# A helical minibinder against a Bacteroides DUF2693 domain-containing protein

This site on a Bacteroides DUF2693 domain-containing protein posed a mixed chemical problem. Its strands offered methionine, phenylalanine and leucine side chains to be covered, while nearby loops and backbone groups called for hydrogen-bonding partners.

Target sequence: MKRKIDKSKLESCKLVWKKRIAAEKGISEKCAEKTVQSCIELIERMLYGNAMIAFHKQDGTFCMEQGTLVGYEKDFHREFKITSRQMSVVYWSMEQHAWRRFMIGNLLEWKAIV

Starting binder, 88 residues: DDDDDDVSEETIRRLKRRYLRRTRAALRDGRQQFREFARKISGDDDDDDEIKEIMLSVMKGAINQFKRRTNQVLRRRLRELLDDDDDD

In silico complex, binder last:
Amino acid sequence: MKRKIDKSKLESCKLVWKKRIAAEKGISEKCAEKTVQSCIELIERMLYGNAMIAFHKQDGTFCMEQGTLVGYEKDFHREFKITSRQMSVVYWSMEQHAWRRFMIGNLLEWKAIV
Amino acid sequence: DDDDDDVSEETIRRLKRRYLRRTRAALRDGRQQFREFARKISGDDDDDDEIKEIMLSVMKGAINQFKRRTNQVLRRRLRELLDDDDDD
């Protein structure tokens, strides 16, 4: 059984993420808000299935791979949650067969895989 | 010493070159990764064609988003240079 993210916690996380990303990347808050909203939608998709994800690695290079959060609770023995302090999102890499992460501010694009 | 009235064209040109170089490097890396993924999944499986189309769409969107963010940062820095010269 999958949980919805608590809307009140979600909105406070989005605000903190937006302000941090705008400051760190030197972009407008409107642009940072779009990145944050895109990241939340990606997380919601990955809780149910797979997505193709494109982002910058910490070294600045592009990365693109298929990822999911299906199986997170089984592997980590706790439910998936978001916090305002987190800077990255974990996902299971279908190509690497391992849990990986991307920095929220480095997310570029994604699409669901059916 | 006589740069108080405006930002020099040389300073603007150096800023633009730095951002262009960073943009070209990122685009090269993205194109490389796309070619590697496309080669890996260009097999005989029809499901690979759908994944390839999704990968292409994602990479094109990622490149466009990177260009938009890079341009936004460049415009902000140019504004800061011009405003600091006039408002101090």
């Amino acid at each position: 059984m999958k949980r919805k993210i608590d809307k009140s916690k979600l909105e406070s996380c989005k605000l903190v993420w937006k302000k941090r990303i705008a400051a760190e990347k030197g972009i407008s808050e409107k642009c940072a808000e779009k990145t944050v909203q895109s990241c939340i939608e990606l997380i919601e998709r990955m809780l149910y299935g797979n997505a193709m994800i494109a982002f910058h690695k910490q070294d600045g290079t592009f990365c693109m791979e298929q990822g999911t959060l299906v199986g997170y609770e089984k592997d980590f023995h706790r439910e998936f949650k978001i916090t305002s302090r987190q800077m990255s999102v974990v996902y299971w890499s279908m190509e690497q067969h391992a849990w990986r992460r991307f920095m929220i501010g480095n997310l570029l694009e994604w699409k669901a895989i059916v | 010493d006589d740069d108080d009235d405006d930002v020099s064209e040389e300073t603007i040109r150096r800023l633009k070159r730095r951002y262009l170089r960073r943009t070209r490097a990122a685009l090269r890396d993205g194109r490389q990764q796309f070619r590697e993924f496309a080669r890996k999944i260009s097999g005989d499986d029809d499901d690979d064609d759908e994944i390839k189309e999704i990968m292409l769409s994602v990479m094109k969107g990622a490149i466009n988003q990177f260009k938009r963010r890079t341009n936004q940062v460049l415009r902000r820095r140019l504004r800061e240079l011009l405003d600091d010269d006039d408002d101090d």

All structures and outcomes here were computed, so statements about binding are predictions without measured affinities behind them. Each trial was built on and compared with the working design, the best one up to that point. Swap positions always refer to the binder.

## Helix 2 and its neighbours

Trial 1 swapped I to E at position 54, M to F at 55 and A to L at 62. The old residues had rested on target I113, on M52 and M64, and on L108, respectively. The modelled interface deteriorated sharply, leaving no reliable pose. Adding charge and bulk to a fitted nonpolar face may have been too much.

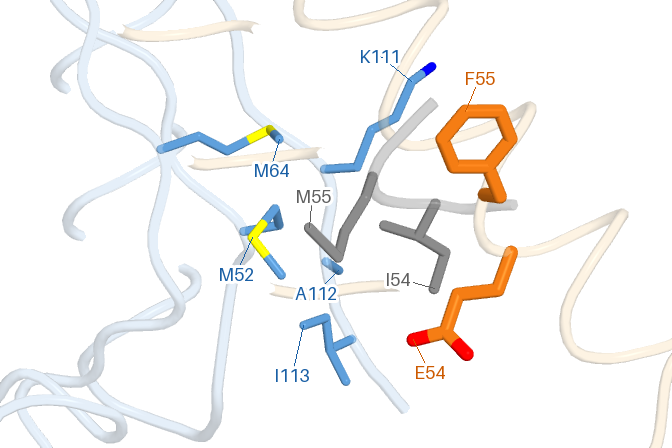
I to E at 54 and M to F at 55 near target M52, M64 and I113, with old side chains gray, new ones orange and target residues blue. Only one of the repeated predictions is pictured each time, with dashes for its possible hydrogen bonds; the discussion ignores those that don't recur across predictions.

Trial 2 changed Q to E at position 33, A to R at 62, R to Y at 69 and R to L at 76. These had touched target F62, L108, I27 and G26, respectively, and binder R69 had also hydrogen-bonded to target T35 and the G105 and L107 backbone. The variant was expected to be a much weaker binder. It had no dependable placement, and no single swap could be blamed.

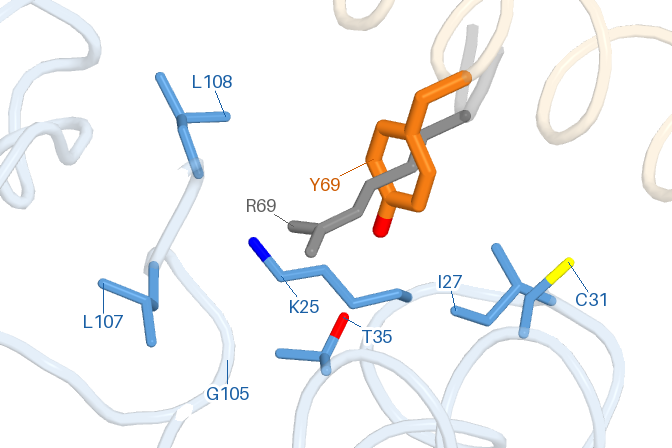
R to Y at 69 beside target I27, T35, G105 and L107.

Trial 3 swapped G to A at position 30, a helix 1 site without steady target contact. The modelled interaction got stronger, and the swap was kept. Alanine made no steady contact either, so the gain plausibly came from its greater preference for a helix.

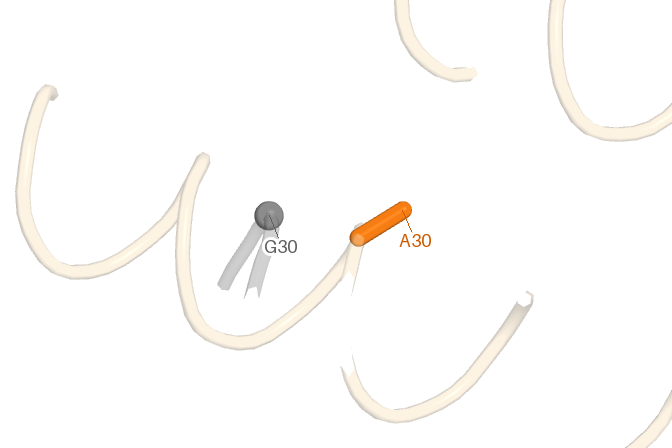
G to A at 30, with no target residue close enough to draw.

Trial 4 shortened Q to N at position 65, which had lain against target L108. The modelled interface deteriorated badly. No trustworthy pose remained to explain why so small a change mattered in this background.

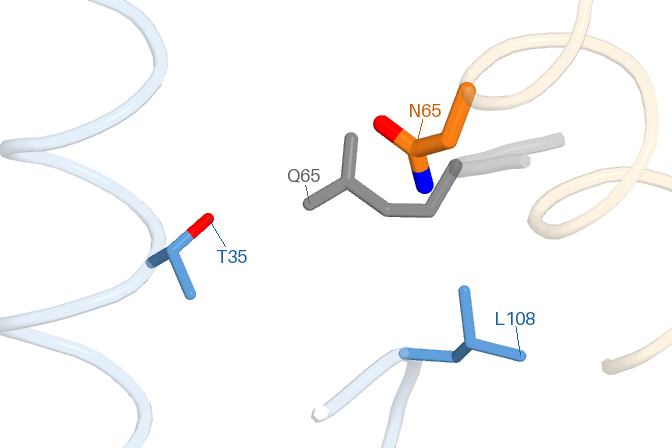
Q to N at 65, overlaid on the earlier pose near target T35 and L108.

## The rim of the site

Trial 5 swapped D to R at position 47, which had no lasting hold on the target. Predicted binding was essentially unchanged, and the swap was set aside. Arginine reached the backbone of target V114 and binder A30 met target F62, but an exposed hydrogen bond may gain little over one to water.

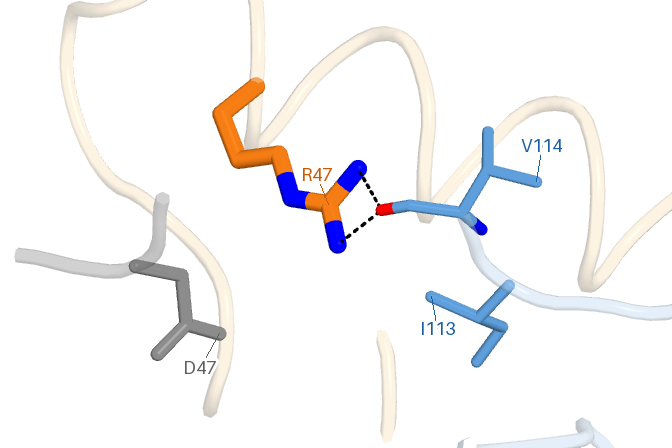
D to R at 47 near target I113 and V114.

Trial 6 changed M to L at position 59, Q to D at 72 and R to N at 76. The methionine had grazed target F62 and M64, the glutamine had touched I27 and C31 and bonded to S28, and the arginine had touched G26 and bonded to the I27 backbone. The modelled interface improved, and all three were carried forward. Binder L59 settled on target F62, D72 bonded to the backbone and side chain of target S28, and N76 bonded to the target G26 backbone. Short polar side chains may have suited this loop, though the leucine could also have contributed.

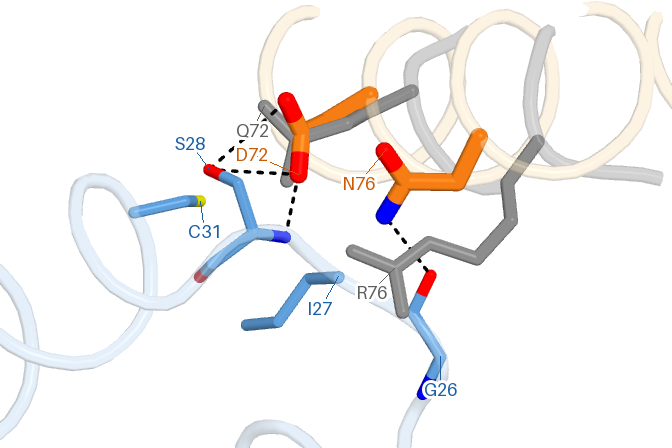
Q to D at 72 and R to N at 76 beside target G26, I27, S28 and C31.

## Both helices along the strands

Trial 7 swapped R to E at position 21, A to S at 26, F to A at 34 and F to H at 66. The first two had no regular contacts, while the phenylalanines had leaned on target F62 and H56, respectively. The modelled interaction got far weaker, with no credible pose. Losing nonpolar surface from both helices was a likely cause.

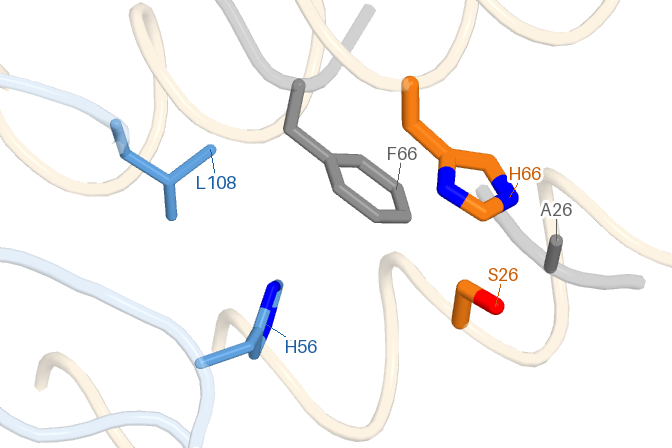
F to H at 66 and A to S at 26, overlaid on the earlier pose with target H56 and L108.

Trial 8 changed R to E at position 18, D to R at 47, R to I at 69 and L to I at 78. Only binder R69 had steady contacts, touching target I27 and C31 and bonding to T35 and the G105 and L107 backbone. This variant was expected to be a stronger binder and became the working design.

Binder I69 only brushed the target, R47 bonded to the target V114 backbone, and E18 and I78 made no steady contact. Helix 1 rearranged its contacts: D29 replaced Q33 in bonding to the target F62 backbone, A30 met that residue, and F34 and F37 left it, with F34 moving to target M64. The credit could not be divided, but the bonds from binder R69 were evidently dispensable.

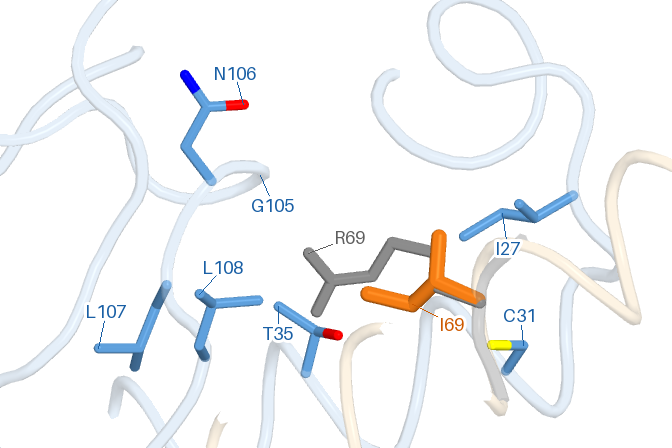
R to I at 69 near target I27, C31, T35 and L108.

Trial 9 again swapped Q to N at position 65, where glutamine now bonded to target T35 besides touching L108. The modelled interface held steady, and glutamine stayed. Asparagine bonded to the target L108 backbone, while binder F66, R68 and I69 gained contacts with target L108, K34 and C31, respectively. The contrast with trial 4 suggested that tolerance here depended on the rest of the binder.

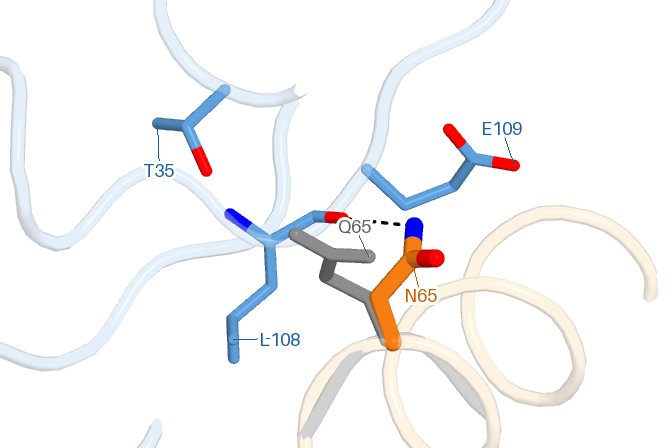
Q to N at 65 beside target T35, L108 and E109.

Trial 10 changed D to F at position 29, A to K at 62 and I to V at 69. The aspartate had bonded to the target F62 backbone, the alanine had sat against target F62 and L108, and the isoleucine had skimmed I27, C31 and L108. The modelled interaction got much weaker, and no pose was convincing. A long, charged lysine probably fitted poorly in alanine's space, although the lost bond could also have mattered.

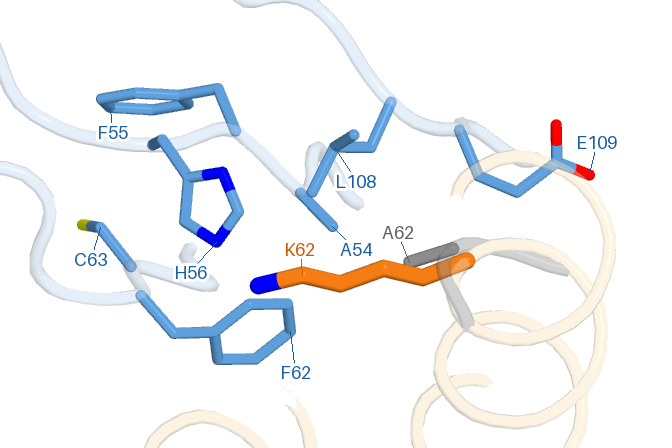
A to K at 62, overlaid on the earlier pose among target A54, H56, F62 and L108.

Trial 11 swapped A to P at position 30, F to M at 34 and V to A at 73. These had touched target F62, M64 and, lightly, the stretch from K25 to I27. The modelled interface deteriorated. Binder M34 moved to target F62 and A73 kept its light contacts, but P30 only grazed target H56. Binder D29 and R47 lost their bonds, and Q33 its packing. Proline may have distorted helix 1.

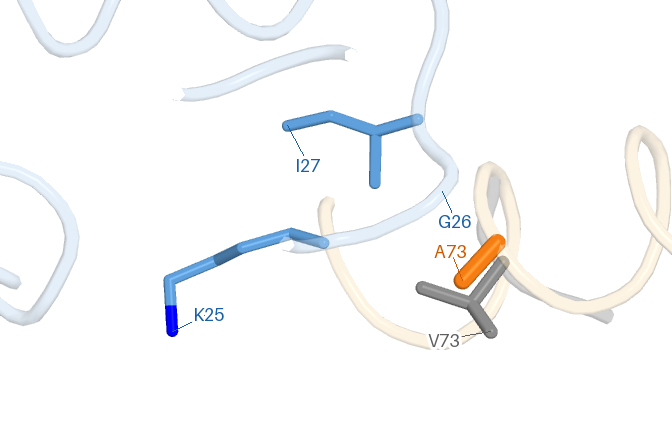
V to A at 73 beside target K25, G26 and I27.

## Polar side chains at the edges

Trial 12 swapped R to E at position 68, previously without a steady partner. Predicted binding stayed about level, and the swap was not adopted. Glutamate formed a salt bridge with target K34, which binder Q65 also bonded to, and binder I54 met target K111. The cost of shedding water may have offset the charge pairing.

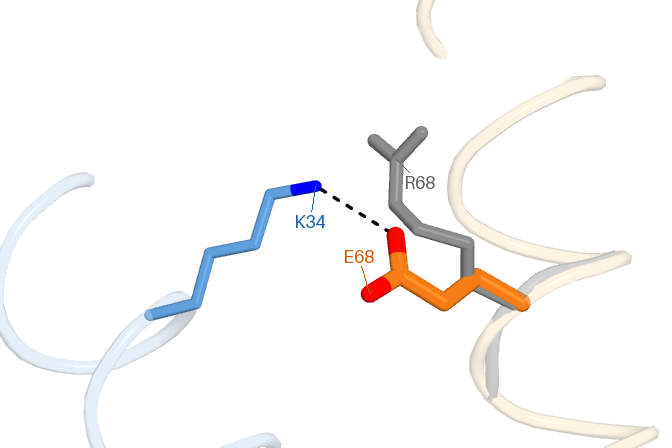
R to E at 68 near target K34.

Trial 13 swapped D to S at position 29, which had bonded to the target F62 backbone. The result was expected to be a weaker binder. Serine kept that bond, so the contacts did not explain the loss; aspartate's particular combination of charge and reach may have mattered.

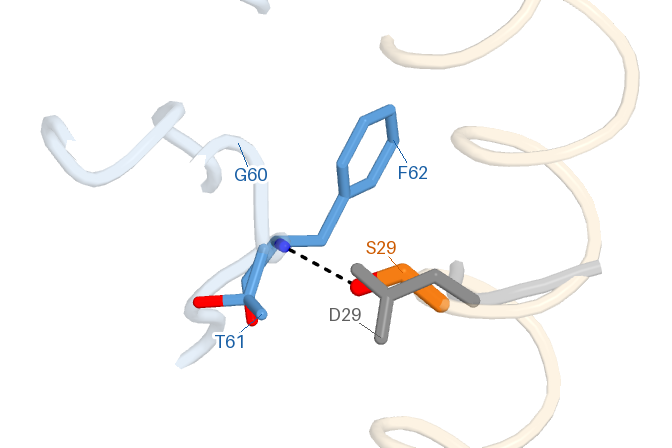
D to S at 29 beside target G60, T61 and F62.

## The nonpolar centre and the loop flank

Trial 14 changed Q to F at position 33, F to M at 37 and L to I at 59. Positions 33 and 59 had touched target F62, and 37 had touched M64. The modelled interaction was comparable, so the working design stood. Binder F33, F34 and M37 gathered on target F62, I59 took M64, and N76 reached I27, while binder D29 and A30 lost their contacts. This patch seemed to accept several nonpolar arrangements.

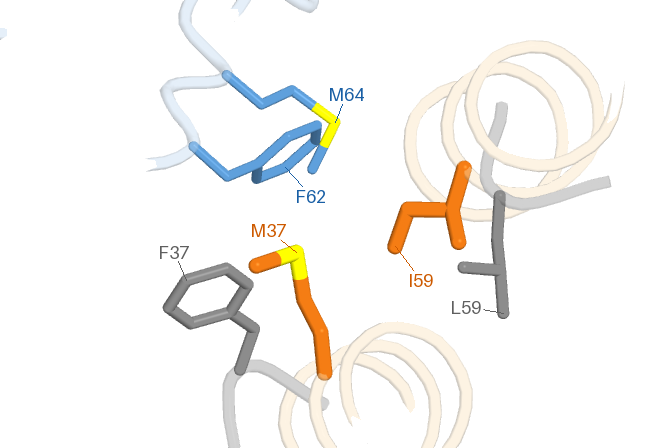
F to M at 37 and L to I at 59 against target F62 and M64.

Trial 15 swapped I to L at position 51, V to E at 58, A to I at 62 and F to R at 66. The isoleucine had skimmed target M52, and the valine had nestled among M52, A54, M64, E109, W110 and K111. The alanine had touched target F62 and L108, and the phenylalanine H56. The modelled interface deteriorated severely and yielded no reliable pose. Burying a charge in valine's pocket was one plausible cause.

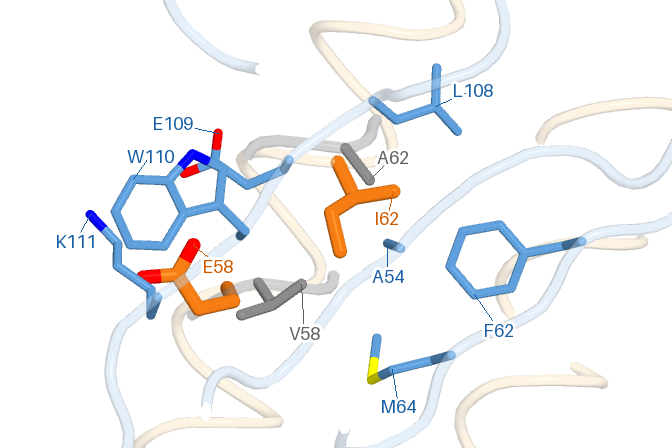
V to E at 58 and A to I at 62, overlaid on the earlier pose near target A54, M64, L108 and W110.

Trial 16 changed A to Y at position 62, F to Q at 66, D to E at 72 and V to N at 73. The first pair had touched target F62, L108 and H56, while the second had lain along the loop, with aspartate bonded to target S28. A far weaker binder was predicted. Tyrosine kept alanine's partners, but binder Q66 and N73 had no steady contact, and E72 only brushed target C31. Binder V58 left target A54, L59 left target F62, and Q65 lost its bond to target T35, as though tyrosine had propped the helix away.

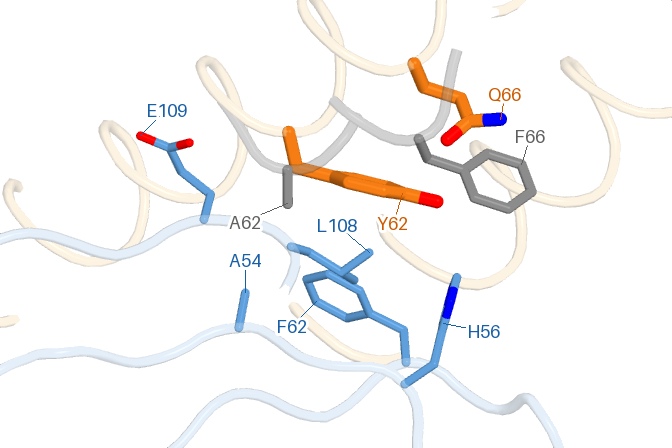
A to Y at 62 and F to Q at 66 near target H56, F62 and L108.

Trial 17 swapped D to E at position 29, F to Y at 66, I to V at 69 and D to M at 72. The aspartates had bonded to target F62 and S28, the phenylalanine had covered H56, and the isoleucine had made glancing contacts. The modelled interaction got weaker. Binder E29 and V69 barely met the target, Y66 shifted to target L108, and M72 lay on the loop without hydrogen bonds. Binder Q65 also lost its bond. New backbone bonds from binder Q33, and L59 packing on target M64, apparently did not compensate.

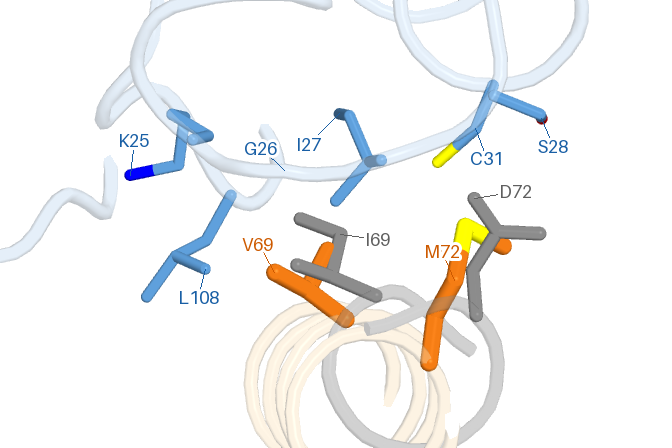
D to M at 72 and I to V at 69 beside target I27, S28 and C31.

## What the predictions favored

The best design came from trial 8 and retained the swaps of trials 3 and 6. It had a confidently modelled interface and was expected to be a much stronger binder than the start.

Final sequence: DDDDDDVSEETIRRLKREYLRRTRAALRDARQQFREFARKISGDDDRDDEIKEIMLSVLKGAINQFKRITNDVLRNRIRELLDDDDDD

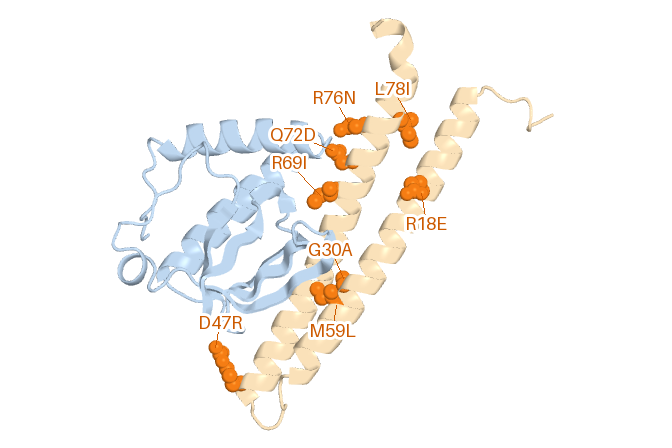
The final complex, with the target pale blue, the binder pale orange and side chains that differ from the start as orange spheres.

The predictions favored a nonpolar core on the target's strands, with binder V58 in the pocket, I54, M55 and L59 around it, A62 against target F62 and L108, and F66 on target H56. On helix 1, they favored helix-forming alanine at 30 and nonpolar cover for target F62 and M64 from positions 34 and 37. At the edges, they favored short polar side chains: aspartate at 29 for the target F62 backbone, and aspartate at 72 and asparagine at 76 for the loop. Binder Q65 bridged target T35 and L108, though asparagine was tolerated in the later background.

Designs with charge at 54 or 58, anything larger than alanine at 62, a replacement for F66 or proline at 30 all fared worse in the models, although these swaps always came with others. Extra polar contacts from 47 or 68 brought no predicted gain on their own.